The site on FabZ, a dehydratase of bacterial fatty acid synthesis, poses a problem of mixed chemistry. Methionines and aromatic rings form a greasy surface bordered by both acids and bases, so a binder has to cover hydrocarbon without stranding a charge. The effects below come from predicted structures, and real binding may differ.

The target sequence: MQLEYFQMVDRITDLDVGKRTITVESQVPETSTVFEGHFPGYPLMPGVLLTETMAQTSGWLLIALLKFERMPFLASVKEAKMRDFVKPGELLTINASLVHDGSGFAVTDANVRIGGKLKCNATLTFRHTPFPHPDLRVHMEAMAKRIGFPEQAIAHD

The starting nanobody, numbered sequentially: EVQLVESGGGLVQPGGSLRLSCAASGRTFRNYEIGWFRQAPGKGRELVASISTGRGTTYYPDSVEGRFTISRDNAKRMVYLQMNSLRAEDTAVYYCAALVYLPFFSFSLYWGQGTQVTVSS

Folding the sequences together gives this model.
């Protein structure tokens, strides 16, 4: 993860299009300018960045289900619950599942776990838009390959 | 606004080497995820290397892995593509592209103008 740069997803460990689920693994950095301010002497992942992590994980699931034909963007977050602290150096497992699919929108449930222990969860609503530029789709497909998307998930029609 | 300028393209024989450079403008170059793409005549753009934000994790497709190396120098705002063992199939216009992560699964995308690489005997 690069917290200052909103790069929150390191690697996809599982993507199941049939079950409409995704699992992501991300390494919290040992040091970050974020931890210098949040909090001096007691560094913790900010809740807003954990929410962003769940949003990006959900976004990668949704774009795979949309076959890269439309781009999901986060419209709302509901019932975000920060249940325990997340510290520097910890390895996150992030799960997301499609809960509800509608015309031009989707709802996901997502959670963050460390060693199987639940740290936070949220319900997220996305709206689907056309790609603003076909070159963005090409770059998004390249990013997907870098984080471990299976080739068949990108090339599915 | 981000501006990208590629250089280092040219004519090279099969088996030869070439180094492409991408000069980037912008306030926080470290925020950019950089990709090198190529486009042969009549084909779509194809990724040939990418490097993530910060110190940079790399990715290569199978077609170039072991032959191409991407690197970045954040202090100089430069990204490089070292191309070795070049083949005729590598003939294309090579583009540098920058992607900036934004919150809420959003992105800003910038492209360079391209530099021609021609591999022929």
């Amino acid at each position: 993860m690069q917290l200052e740069y909103f790069q929150m997803v390191d690697r996809i460990t599982d993507l199941d299009v049939g079950k409409r689920t995704i699992t992501v693994e991300s390494q919290v950095p040992e040091t970050s300018t974020v931890f210098e301010g949040h909090f001096p002497g007691y560094p913790l992942m900010p809740g807003v960045l954990l929410t962003e992590t769940m949003a990006q994980t959900s976004g990668w699931l949704l774009i795979a289900l949309l076959k890269f034909e439309r781009m999901p963007f986060l419209a709302s977050v509901k019932e975000a619950k920060m249940r325990d602290f997340v510290k520097p150096g910890e390895l996150l497992t992030i799960n997301a599942s499609l809960v509800h699919d509608g015309s031009g929108f989707a709802v996901t449930d997502a959670n963050v776990r460390i060693g199987g222990k639940l740290k936070c969860n949220a319900t997220l609503t996305f709206r689907h838009t056309p790609f603003p530029h076909p070159d963005l789709r090409v770059h998004m497909e390249a990013m997907a390959k870098r984080i471990g998307f299976p080739e068949q998930a990108i090339a599915h029609d | 606004e981000v501006q990208l300028v590629e250089s280092g393209g040219g004519l090279v024989q099969p088996g030869g080497s070439l180094r492409l450079s991408c000069a980037a403008s912008g306030r926080t170059f470290r925020n950019y995820e950089i990709g090198w793409f190529r486009q042969a005549p009549g084909k779509g753009r194809e990724l040939v290397a990418s490097i993530s934000t910060g110190r940079g994790t790399t990715y290569y497709p199978d077609s170039v892995e072991g032959r191409f190396t991407i690197s970045r120098d954040n202090a100089k705002r430069m990204v490089y593509l070292q191309m070795n063992s070049l083949r005729a199939e590598d003939t294309a216009v090579y583009y540098c592209a920058a992607l900036v992560y934004l919150p809420f699964f959003s992105f800003s995308l910038y492209w360079g103008q391209g530099t021609q690489v021609t591999v022929s005997s």

The binder's CDR3 initially sets F105 among the target's W60, I63, M71 and M140, while its framework leans on the helix running from D135 to R146. Each round makes replacements in the parent, the best binder so far.

After T53G+L109R, the binder is predicted to bind far more loosely. In the parent, T53 only grazes the target's Q2, Y5 and Q7, while L109 rests against D135, L136 and H139. The variant cannot be placed reliably, so neither replacement can be singled out.

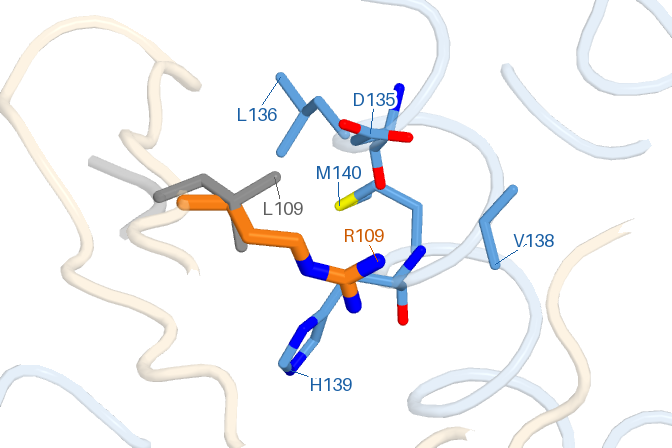
L109R laid onto the parent's pose near target D135, L136 and H139, with the old side chain gray, the new one orange and the target blue. The close-ups each come from a single predicted structure, whose polar contacts are dashed; a bond that most other predictions lack is treated as absent in the text.

The binder bearing G54R+L109R is predicted to fall far below the parent. G54, in CDR2, brushes the target's Q2 and Y5. Arginine adds bulk there and restricts the backbone, but without a dependable pose that cost is conjecture.

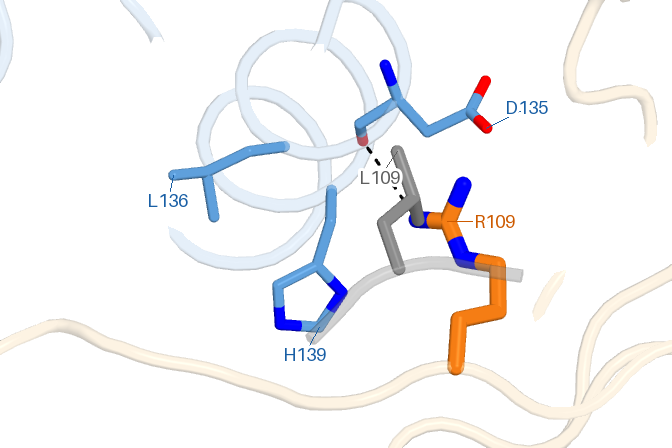
L109R beside target D135, L136 and H139.

R30F+L109R seems to hurt predicted binding badly. The binder's R30 lies against the target's Y5, and although phenylalanine could in principle stack there, no convincing complex emerges. L109R is common to these rounds, but always with a partner.

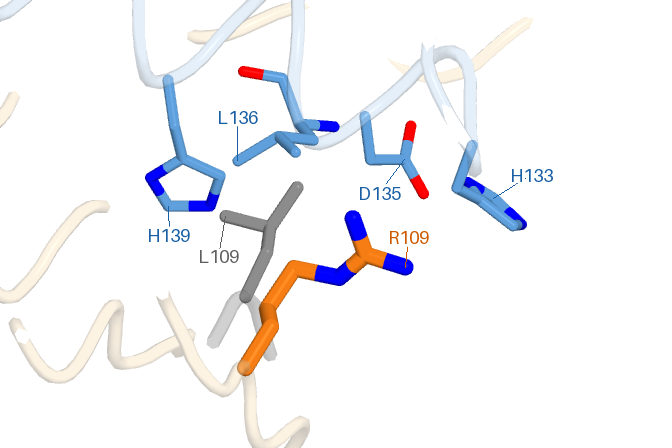
L109R with target H133, D135, L136 and H139.

After Y59E+Y101L, binding is expected to be much weaker. The parent's Y59 lies along the target's K145 and R146, while Y101 contacts F6, Q7 and M143 and hydrogen-bonds to R146. The new pose is uncertain, but a complementary charge apparently cannot make up for removing both rings.

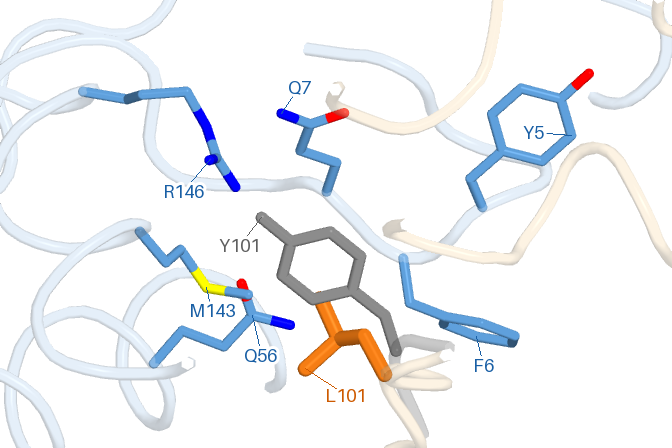
Y101L among target F6, Q7, M143 and R146.

The binder bearing Y101A+P103M also greatly underperforms the parent in the prediction, with no settled pose. Alanine removes the ring beside the target's F6 and M143, and methionine replaces a proline that touches F6 and probably stiffens CDR3.

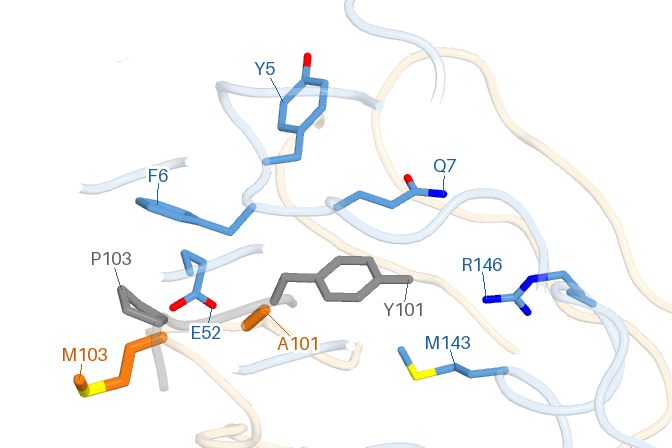
Y101A and P103M near target F6, Q7 and M143.

F107L+L109W appears very damaging to modelled binding. The binder's F107 sits against the target's M71, M140 and M143, whose polarizable sulfurs suit an aromatic ring. Leucine may fill that space poorly, or tryptophan may crowd H139; the placement is too doubtful to tell.

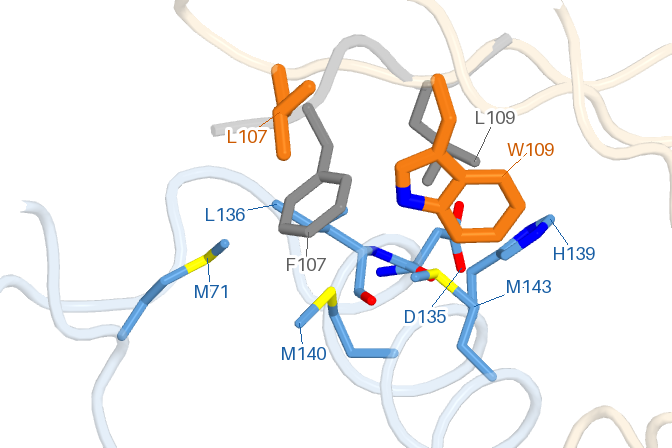
F107L and L109W laid onto the parent's pose near target M71, H139, M140 and M143.

After R30S+T53R, the binder is predicted to bind more loosely, though the drop is smaller. Serine shortens the side chain that covers the target's Y5, and arginine lengthens one that scarcely reaches Q2, Y5 and Q7. No trustworthy pose shows what either does.

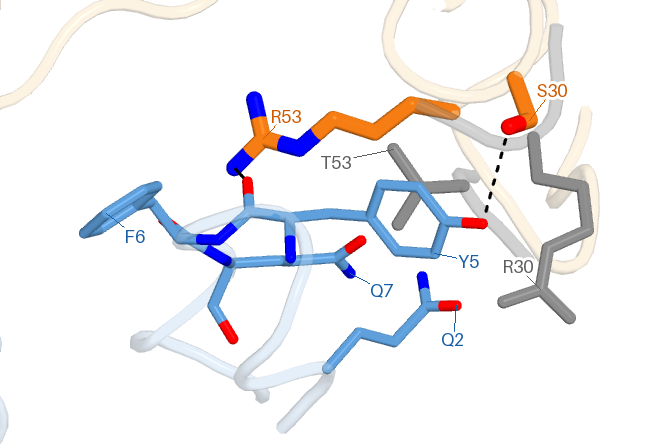
T53R and R30S near target Q2, Y5 and Q7.

The binder bearing G54R+Y59R is computed to be far poorer than the parent, again without a clear pose. An arginine at 59 would face the target's K145 and R146, so repulsion is plausible, as is simple loss of the ring. The starting design remains the parent.

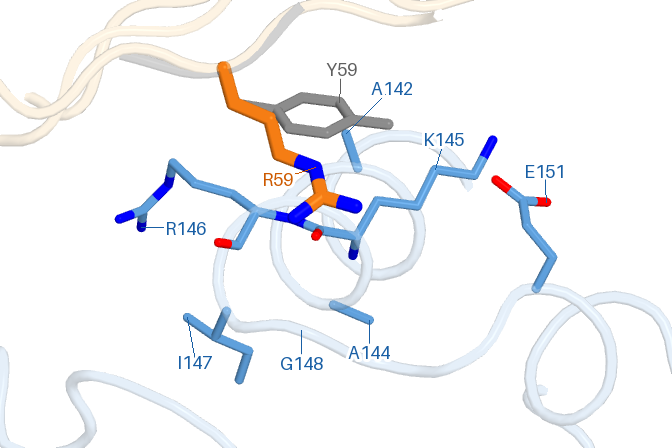
Y59R laid onto the parent's pose beside target K145, R146 and E151.

F104G+L109R seems to help predicted binding greatly. The binder's G104 keeps the backbone hydrogen bond to the target's E52 and trades the phenyl ring's contact with L74 for a main-chain hydrogen bond to it. R109 keeps leucine's contacts, reaches H133 and forms a salt bridge with D135. Nearby, the binder's W111 gains a hydrogen bond to H139, which F37 no longer touches.

Since L109R fares badly in pairs that retain F104, I suspect glycine lets the loop settle closer, allowing arginine to be useful. Neither is tested alone, and both pass into the new parent.

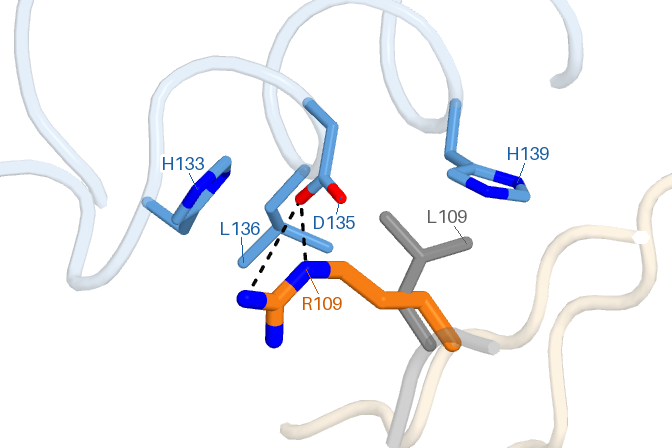
L109R against target H133, D135, L136 and H139.

After S52N+Y101H, the binder is expected to bind much more tightly again. Serine only touches the target's R146, whereas asparagine keeps that contact and hydrogen-bonds to Q2 and Q7, amide pairing with amide. H101 gives up tyrosine's hydrogen bond to R146 but still lies against F6, Q7 and M143. Set beside the leucine and alanine variants, this suggests that a flat ring matters more than the hydroxyl.

Around them, the binder's T57 now hydrogen-bonds to R146, R55 forms a salt bridge with D10, and N31 gains a backbone hydrogen bond to Q7 as T53 loses its own bond there. The pair shares the credit and is carried forward.

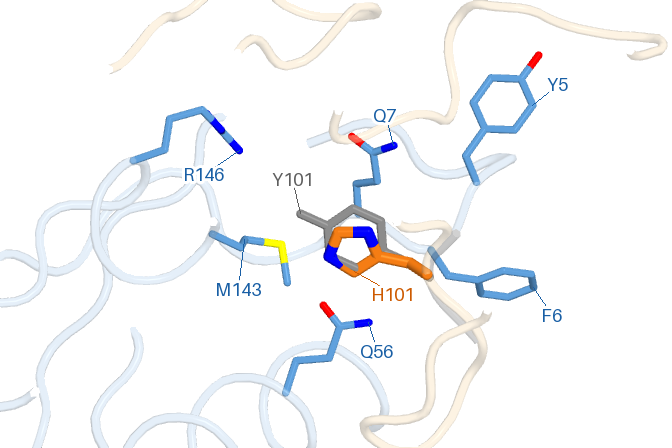
Y101H among target F6, Q7, M143 and R146.

The binder bearing Y59D+A98G is predicted to do far worse than this parent. D59 still touches the target's K145 and R146, but forms no salt bridge, and G98, like alanine, only skims H139. R146 gains a hydrogen bond from the binder's S50 but loses packing with E33 and N52 and its bond to T57. Every charged residue tried at 59 accompanies a loss, so tyrosine's broad face may suit these long basic side chains better.

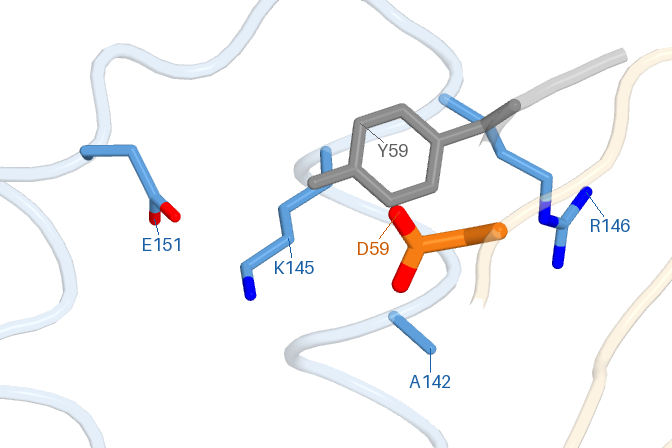
Y59D beside target A142, K145 and R146.

G54R+S108T seems to hurt modelled binding, plainly but less severely. R54 now rests on the target's Q2, while position 108 makes no lasting contact as serine or threonine. The binder loses R109's hydrogen bond to H133 and E33's packing against R146, perhaps more than the new contact is worth.

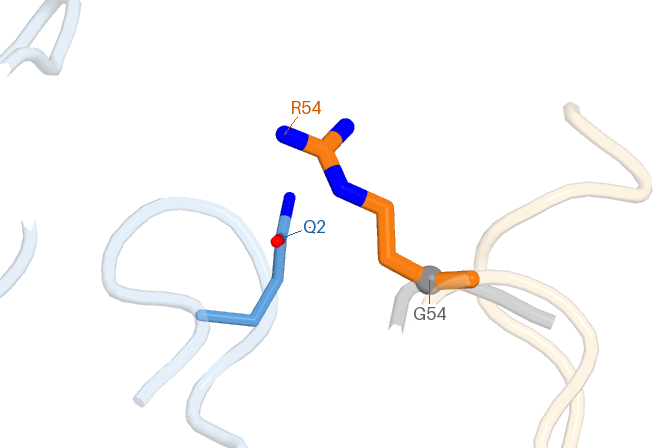
G54R next to target Q2.

After T53G+G54R, the computed binding is far looser. R54 again meets the target's Q2, and neither residue at 53 holds a contact. Despite gains elsewhere, the binder's E33 stops packing on M143 and R146, and T57 loses its bond to R146. Moving the glycine by one position may reshape CDR2.

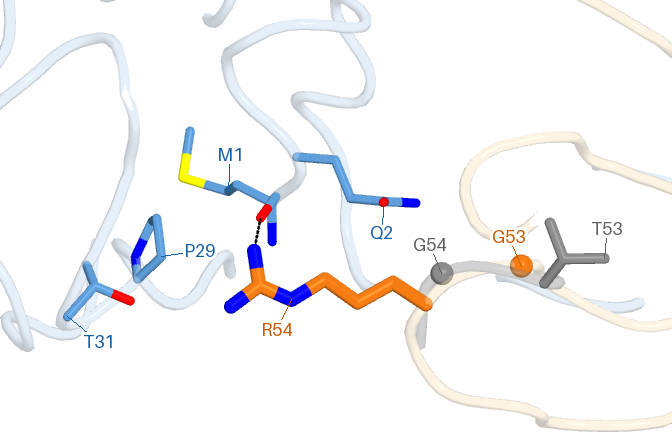
G54R and T53G near target M1, Q2, P29 and T31.

The binder bearing N52S+G54R is expected to trail the parent by a wide margin. Returning to serine removes the hydrogen bonds to the target's Q2 and Q7, and R54 hardly reaches Q2 or Y5. The T57 bond to R146 and the W111 bond to H139 also disappear. This fits a useful role for the binder's asparagine, though G54R confounds the comparison.

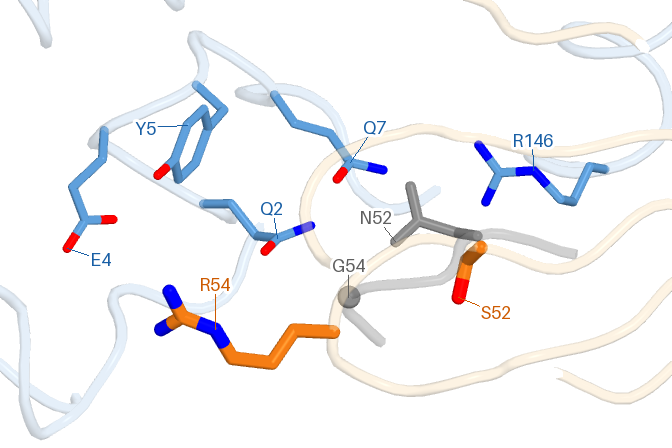
N52S and G54R near target Q2, Y5, Q7 and R146.

G54R+V100K appears to weaken predicted binding sharply. R54 lies against the target's Q2 and Y5, yet the binder's N52 and T57 both let go of R146. Neither valine nor lysine at 100 steadily touches the target, so direct contacts do not explain its part. G54R is never tested alone, but every design carrying it falls behind.

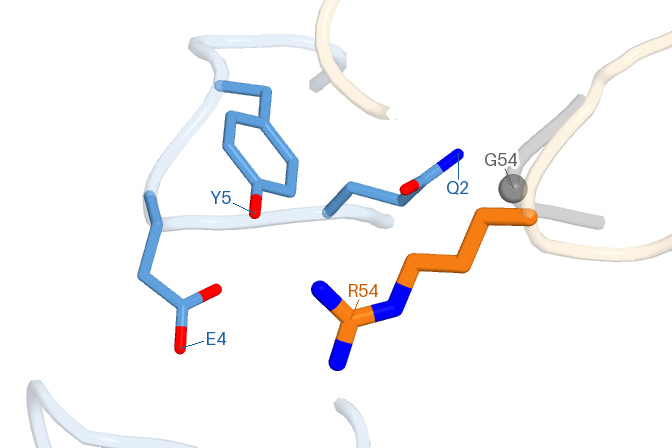
G54R beside target Q2, E4 and Y5.

The best design is therefore S52N+Y101H+F104G+L109R, with a confidently modelled interface and predicted binding far better than at the start.

Its sequence: EVQLVESGGGLVQPGGSLRLSCAASGRTFRNYEIGWFRQAPGKGRELVASINTGRGTTYYPDSVEGRFTISRDNAKRMVYLQMNSLRAEDTAVYYCAALVHLPGFSFSRYWGQGTQVTVSS

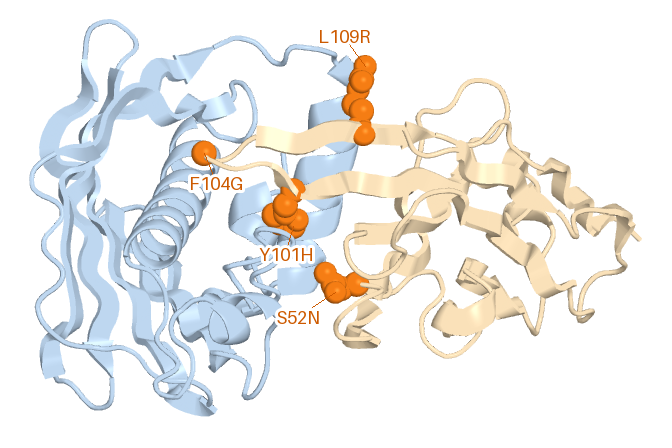
The whole final complex, with the target pale blue, the binder pale orange and the side chains that differ from the start as orange spheres.

For this target, the predictions favor an aromatic core with well-placed polar groups around it. The binder's F105, never varied, and F107 cover the hydrophobic patch around the target's M71 and M140, with L99 against H139 and M143 and framework F37 and L47 on A142. The predictions favor glycine at 104, its backbone bonded to the target's E52, together with arginine at 109, which joins W111 in holding D135 and H139. They also favor a compact ring at 101 against F6 and M143, paired with an amide at 52 bonding to Q2 and Q7.

The target's R146 seems best served by the binder's E33, N52, T57 and Y59 together, and every variant that loosens that cluster is predicted to bind worse. With the caveat that all replacements come in pairs, the predictions argue against a charge at 59, arginine in place of G54, an aliphatic residue at 101, and arginine at 109 while 104 is still phenylalanine.